Side-chain swaps in a minibinder for a bacterial aldo/keto reductase

The starting design is an 88-residue minibinder that lays its strands against a loop-rich surface of a bacterial aldo/keto reductase.

Starting design: MVEFDLDELRGRPDVAERRSEAFELVRLSRDGDTLFVYIRYRGYREHWTAEASDFPPSADPDARELELDGFRFTLTDDGRLRVRPADQ

Target: ALGLGTWPMKDEEAERAVRAALETGYRLIDTATNYRNETGVGRGVASAGLPREEIVVTTKLPGRHHGYEETLASFEESRRRLDLAYVDLYLIHWPLPRVDKYVDSWRAMIKLRESGLVRSIGVSNFTPEHIERLERETGVLPSVNQIELHPLFPQDELRA

This is the structural model for those sequences.
């Protein structure tokens, strides 16, 4: 399926681009709390005229919100901005190992998946050692480890 | 620490890049009051969008300062943006 990355779009641009991409056949939409465009993404998804279950929406937890309760609260804020009943993929945006709270965030992610608020959970920018620790301490491996490509090669398609 | 002169960035697609002992790369672009920041630091990579008008006051009366995810962003009244790790 075709995917649209939304950084560095503002809300209004993200709304237009998401709607156009979905109308053109894109089905995977990627955003994050740090992009500050989740409201625009949600409006684009809502306006596309597609069944919600056909669209895969990814967002990501920022480093400043690591922690069990902090992750739950941050997710609820993301869900509200997106205006969605659930998110398809929720990622820890990066491990921030000096703060050393990513396992606590992972436990919250597991809870969100078990509750049905998130379909799949994953990570971004994690090393194998970080992933091994998640499995050791929680028993749950991430579905994905999203590694960003060089930023001079945008991931999005044509923007009309 | 790295530093940018925001007046040299007219809008997208203009991009400025900096490197330092701390930063493998900091890339900055802007669209009006909106700043788009990409950081590569100790093998980690992340993107932020920030509004210059949202920077809170700092101890320096000629600057405003915002901390995001372990990085400190200082915006001076004369239009310079400084970026450093928050623990330095």
């Amino acid at each position: 399926a075709l995917g649209l990355g939304t950084w560095p779009m503002k809300d209004e641009e993200a709304e237009r681009a998401v709607r156009a991409a979905l109308e053109t056949g894109y089905r995977l939409i990627d955003t994050a709390t740090n992009y500050r465009n989740e409201t625009g993404v949600g409006r684009g998804v809502a306006s596309a005229g597609l069944p919600r279950e056909e669209i895969v929406v990814t967002t990501k937890l920022p480093g400043r919100h690591h922690g069990y309760e902090e992750t739950l609260a941050s997710f609820e804020e993301s869900r509200r901005r997106l205006d969605l009943a659930y998110v398809d993929l929720y990622l820890i945006h990066w491990p921030l190992p000096r703060v050393d709270k990513y396992v606590d965030s992972w436990r919250a992610m597991i809870k969100l998946r078990e509750s049905g608020l998130v379909r799949s959970i994953g990570v971004s920018n994690f090393t194998p050692e970080h992933i091994e620790r998640l499995e050791r301490e929680t028993g749950v491996l991430p579905s994905v480890n999203q590694i960003e490509l060089h930023p001079l090669f945008p991931q999005d398609e044509l923007r009309a | 620490m790295v530093e940018f002169d925001l007046d040299e960035l007219r809008g997208r697609p203009d991009v400025a890049e900096r490197r330092s002992e701390a930063f493998e790369l900091v890339r900055l672009s802007r669209d009006g009051d909106t700043l788009f920041v990409y950081i590569r630091y100790r093998g980690y990579r992340e993107h932020w969008t920030a509004e210059a008008s949202d920077f809170p006051p700092s101890a320096d009366p000629d600057a405003r300062e915002l901390e995001l995810d372990g990085f400190r962003f200082t915006l001076t009244d004369d239009g310079r943006l400084r970026v450093r790790p928050a623990d330095q």

The binder's fifth strand, including Tyr44 through Thr49, runs past the target's Trp94, Trp7 and Tyr35. Around it, binder Arg12, Asp31, Asp54, Asp69 and Asp87 pair with target Glu13, Lys10, Arg36, Arg64 and Arg98, respectively. All structures and binding outcomes here are computed, not measured. Each mutant is built on and compared with the baseline, the best design so far.

1. Problem: Is the Arg42Tyr, Glu51Asp mutant worse at binding than the baseline? Solution: Yes, it is predicted to be far worse. Binder Arg42, in a loop, has no lasting target contact, and Glu51 only grazes target Arg36. The mutant cannot be placed reliably, which such sparse contacts do not explain.

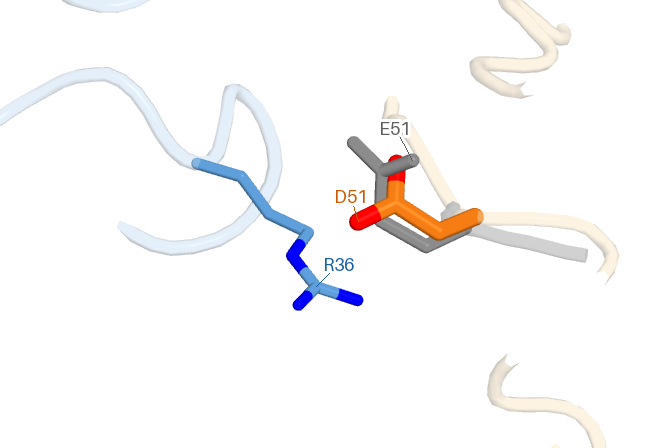
Glu51Asp is overlaid on the earlier pose near target Arg36, with the old side chain gray, the new one orange and the target blue. In every panel, a dashed line is a polar contact in that particular model; the text counts only contacts that most of the models share.

2. Problem: Is complex formation favored or disfavored by Phe36Tyr with Asp87Lys? Solution: Strongly disfavored, in the prediction. Binder Phe36 rests against target Trp7, Pro8 and Lys10, while Asp87 pairs with target Arg98. No convincing complex remains, perhaps because the added hydroxyl fits poorly or because lysine repels the arginine.

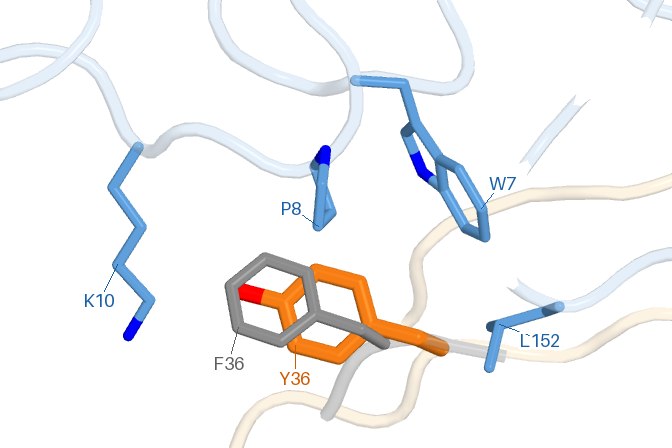
Phe36Tyr is shown with target Trp7, Pro8 and Lys10.

3. Problem: What is the net effect of Arg40Tyr with Leu68Ile? Solution: A large loss in predicted binding. Binder Arg40 brushes target His150, and Leu68 leans on target Arg64. Either the lost charge or isoleucine's branching near the backbone could account for the mutant's uncertain placement.

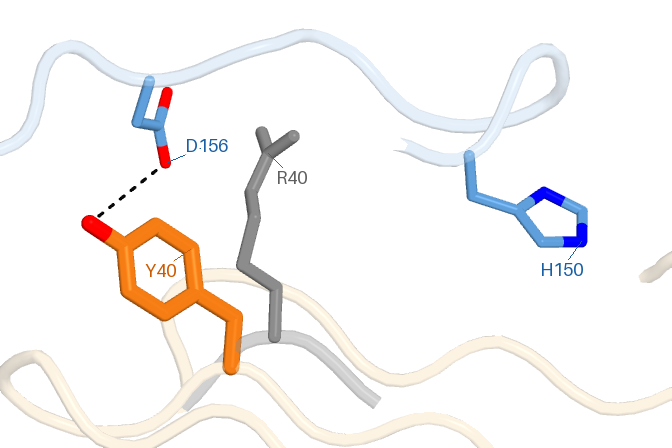
Arg40Tyr appears near target His150 and Asp156.

4. Problem: Is Glu46Lys an improvement or a regression in binding? Solution: A large predicted regression. On the fifth strand, binder Glu46 lies against target His93 and Trp94 and hydrogen-bonds to the latter. Lysine yields no dependable pose, suggesting that a long, positive side chain suits this aromatic patch poorly.

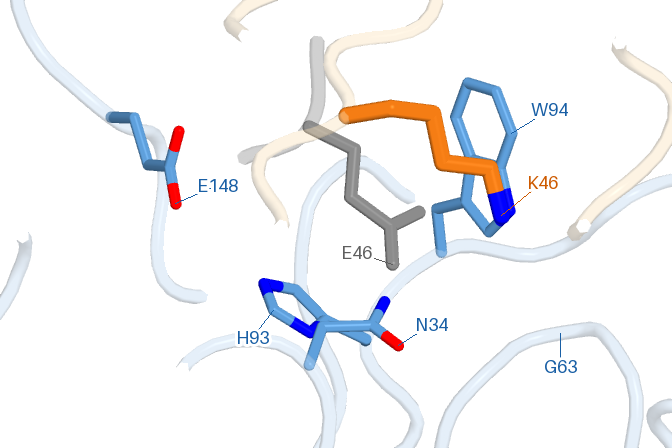
Glu46Lys is overlaid on the earlier pose beside target His93 and Trp94.

5. Problem: How would binding shift with Glu17Lys and Glu46Asn? Solution: It is expected to weaken sharply. Binder Glu17 only skims target Leu152, whereas the shorter asparagine at 46 may fail to cover target Trp94. With the docking unresolved and the swaps combined, neither can be singled out.

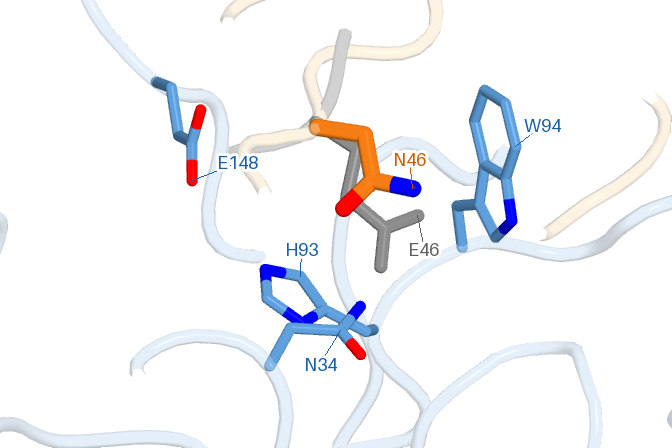
Glu46Asn is superimposed on the earlier pose near target Asn34, His93 and Trp94.

6. Problem: Suppose Asp87Asn is introduced. What happens to binding? Solution: It is predicted to fall steeply. Asparagine keeps roughly the shape of this binder loop residue but lacks the charge that pairs with target Arg98. The mutant finds no clear placement, so that salt bridge probably matters.

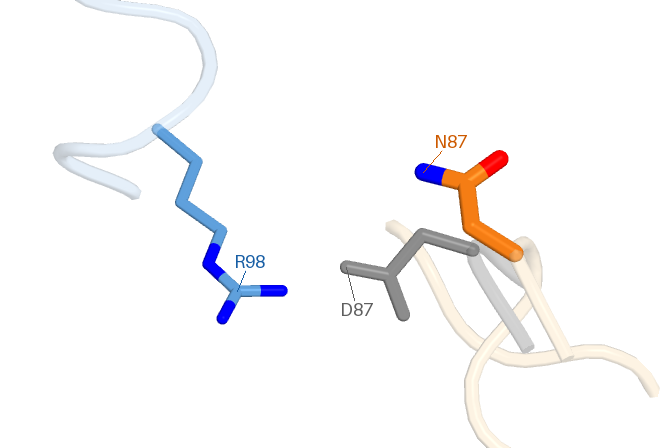
Asp87Asn is laid onto the earlier pose beside target Arg98.

7. Problem: Does the Arg27Tyr, Glu46Gln mutant bind worse than the baseline? Solution: Yes, far worse by prediction. Binder Arg27 lies against target Leu152, and glutamine at 46 keeps glutamate's length but offers target Trp94 a neutral amide. Either change might be why the complex becomes uncertain.

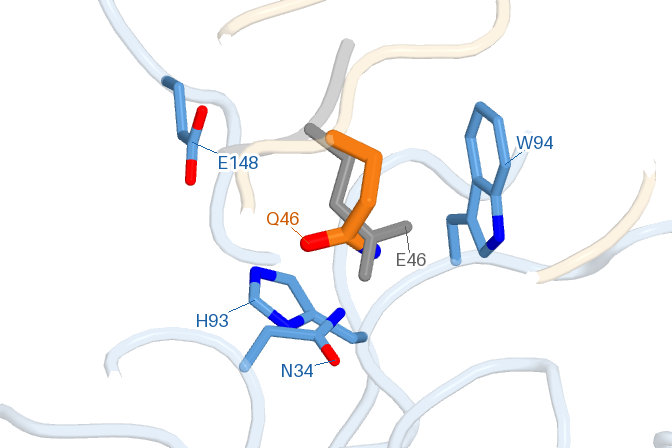
Glu46Gln is overlaid on the earlier pose with target His93 and Trp94.

8. Problem: Do Tyr44Phe and Phe71Leu favor or disfavor complex formation? Solution: They disfavor it in the model. Both original binder rings touch target Trp94, and Tyr44 also meets target Pro95. Removing a hydroxyl from one and replacing the other with an aliphatic chain may loosen this cluster, though no trustworthy pose shows how.

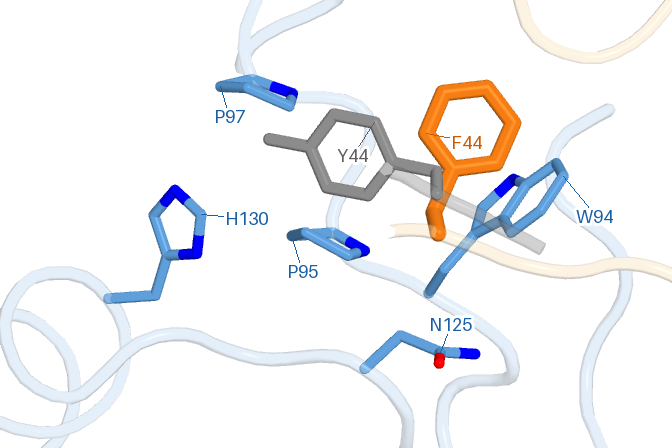
Tyr44Phe is shown among target Trp94, Pro95, Asn125 and His130.

9. Problem: What is the net effect of Arg40Gln? Solution: A loss in computed binding. Binder Arg40, on the fourth strand, hardly reaches target His150, yet the mutant's position becomes doubtful. Its charge may help at a distance, but the contacts do not establish this.

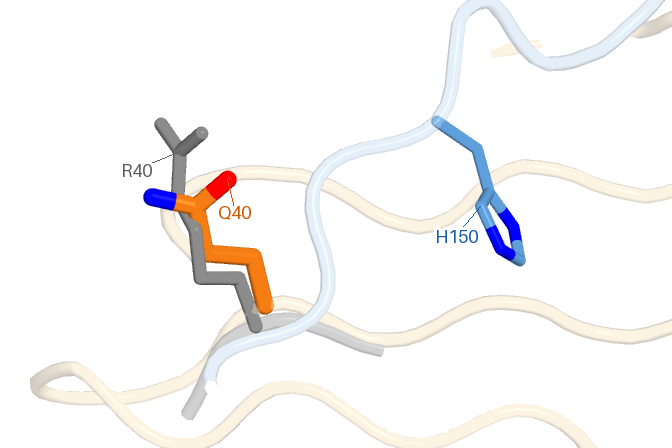
Arg40Gln appears beside target His150.

10. Problem: Is His47Arg an improvement or a regression in binding? Solution: A predicted improvement, and it becomes the baseline. Binder His47 touches target Trp7, Tyr35 and Glu148. Arginine keeps both aromatic contacts and forms a salt bridge with Glu148, a plausible benefit of its longer reach and positive tip.

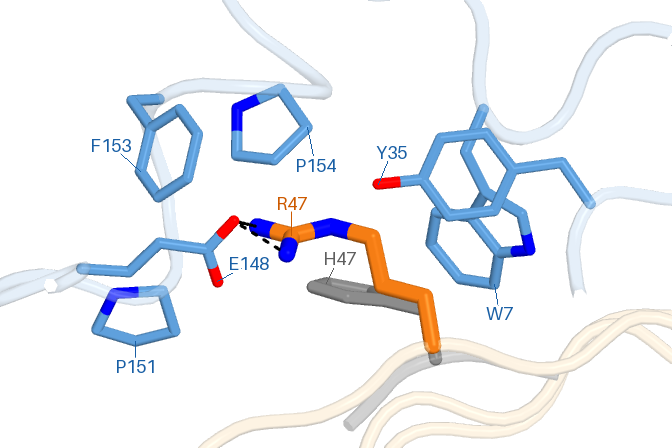
His47Arg is shown with target Trp7, Tyr35 and Glu148.

11. Problem: How would binding shift with Tyr44Lys? Solution: It is expected to weaken greatly. In the baseline, binder Tyr44 nestles among target Trp94, Pro95, Asn125 and His130. Lysine leaves the docking unsettled, probably because a flexible, charged chain cannot replace the broad ring.

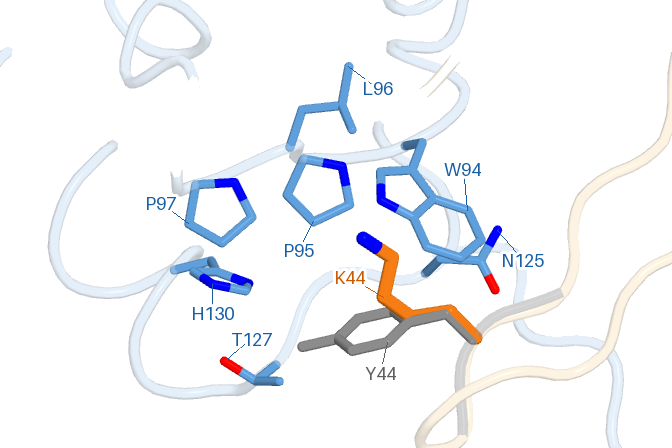
Tyr44Lys is overlaid on the earlier pose among target Trp94, Pro95, Asn125 and His130.

12. Problem: Suppose Arg12Ser and Phe36Tyr are introduced. What happens to binding? Solution: Modelled binding drops sharply, with no reliable complex. Binder Arg12 pairs with target Glu13 and hydrogen-bonds to the backbone of target Pro8, roles a short, neutral serine is unlikely to fill. Tyrosine at 36 again comes with another swap, so its share is unknown.

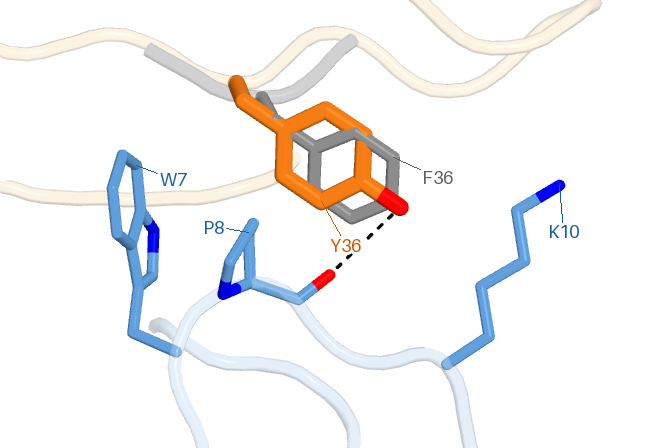
Phe36Tyr appears against target Trp7, Pro8 and Lys10.

13. Problem: Is the Glu46Leu mutant worse at binding than the baseline? Solution: No, it is predicted to be better, and it is carried forward. Binder Glu46 here hydrogen-bonds to target Asn34 and touches His93 and Trp94; leucine retains only the Trp94 contact. Given the lysine, asparagine and glutamine mutants, the likely benefit is nonpolar surface against the indole, beyond simply removing a negative charge.

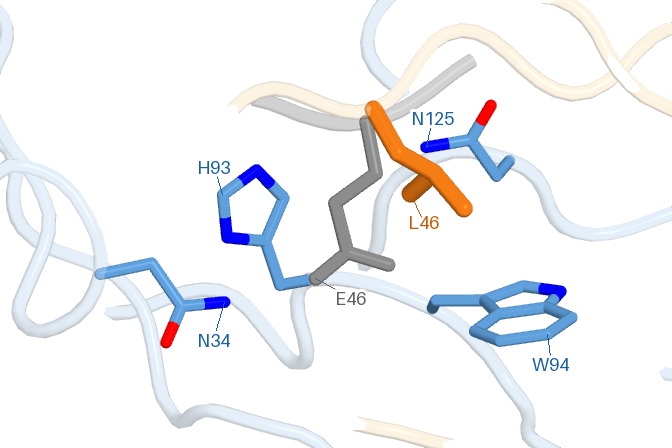
Glu46Leu is shown with target Asn34, His93 and Trp94.

14. Problem: Is complex formation favored or disfavored by Leu66Val? Solution: Heavily disfavored, by computation. Binder Leu66, on the sixth strand, makes no persistent target contact, so the interface does not explain why docking becomes unreliable. The smaller valine may disturb the binder's own packing.

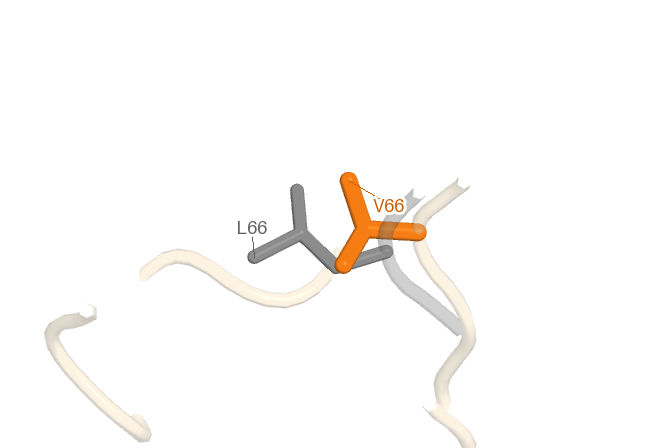
Leu66Val is laid onto the earlier pose, with no target residue near enough to draw.

15. Problem: What is the net effect of Leu25Ala with Tyr38Glu? Solution: A gain in predicted binding, and both swaps join the baseline. Binder position 25 has no regular target contact either way, while Glu38 lies against target Trp7 as tyrosine does. Binder Arg40 gains a salt bridge to target Glu148, which may contribute, although neither swap can be credited alone.

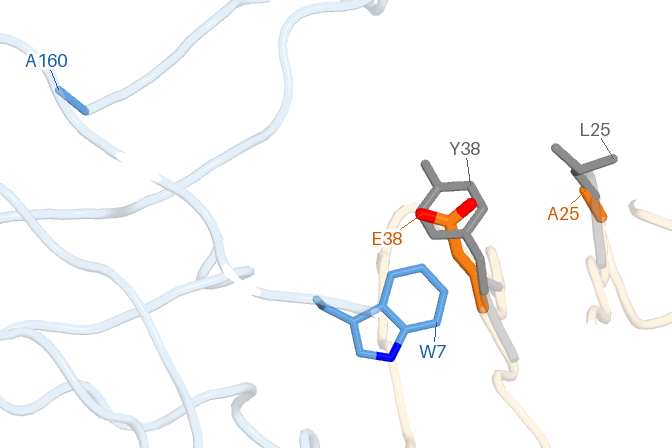
Tyr38Glu and Leu25Ala are shown with target Trp7 and Ala160.

16. Problem: Is Phe36Met an improvement or a regression in binding? Solution: A large computed regression. Methionine still touches target Trp7 and Pro8 but misses Lys10. Binder Arg12 also loses its hydrogen bond to target Pro8, binder Arg40 its bridge to Glu148, and binder Tyr44 its contact with Pro95. The rigid ring may therefore help seat the whole binder.

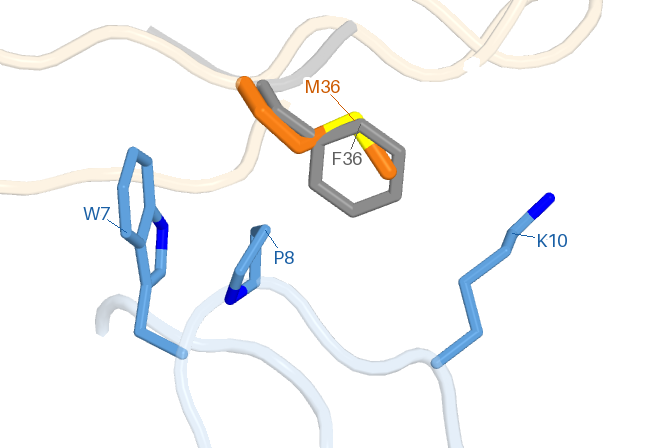
Phe36Met appears beside target Trp7, Pro8 and Lys10.

17. Problem: How would binding shift with Arg47Lys and Trp48Tyr? Solution: It is expected to strengthen, and both swaps are kept. By now binder Arg47 touches only target Trp7, whereas lysine also reaches Tyr35. Binder Tyr48 preserves the contact with target Asn34 and the backbone hydrogen bond to Trp7. Binder Asp69 trades target Asn34 and Pro62 for a hydrogen bond to Trp94, and binder Phe36 leaves target Lys10. The smaller side chains may settle better, but their effects cannot be separated.

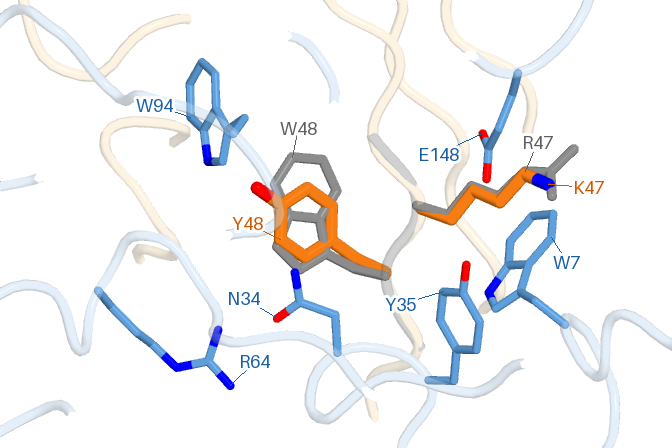
Arg47Lys and Trp48Tyr are shown with target Trp7, Asn34, Tyr35 and Trp94.

The best design carries Leu25Ala, Tyr38Glu, Glu46Leu, His47Lys and Trp48Tyr, and is predicted to bind far better than the start, with a confidently modelled interface.

Final design: MVEFDLDELRGRPDVAERRSEAFEAVRLSRDGDTLFVEIRYRGYRLKYTAEASDFPPSADPDARELELDGFRFTLTDDGRLRVRPADQ

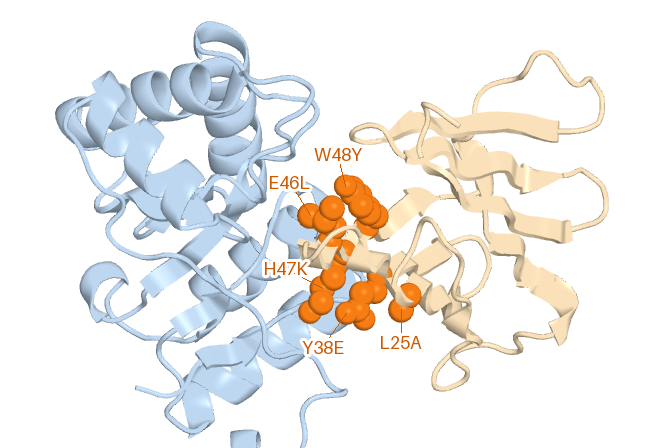
The final complex shows the target in pale blue and the binder in pale orange, with side chains that differ from the start as orange spheres.

The predictions favor a binder that covers the target's two tryptophans. Target Trp94 takes nonpolar and aromatic surface from binder Leu46, Tyr44 and Phe71. Target Trp7 takes binder Phe36 and a long, positive side chain at 47, while binder Tyr48 and Thr49 hold the strand with hydrogen bonds.

Around this center, the predictions favor complementary charges, most clearly binder Asp87 opposite target Arg98, with binder Arg12, Asp31, Asp54 and Asp69 also keeping their salt bridges. They disfavor lysine at binder positions 44 or 46, methionine at 36 and a neutral amide at 87. They also favor retaining binder Arg40 and Leu66, even though neither makes a steady target contact in the final model.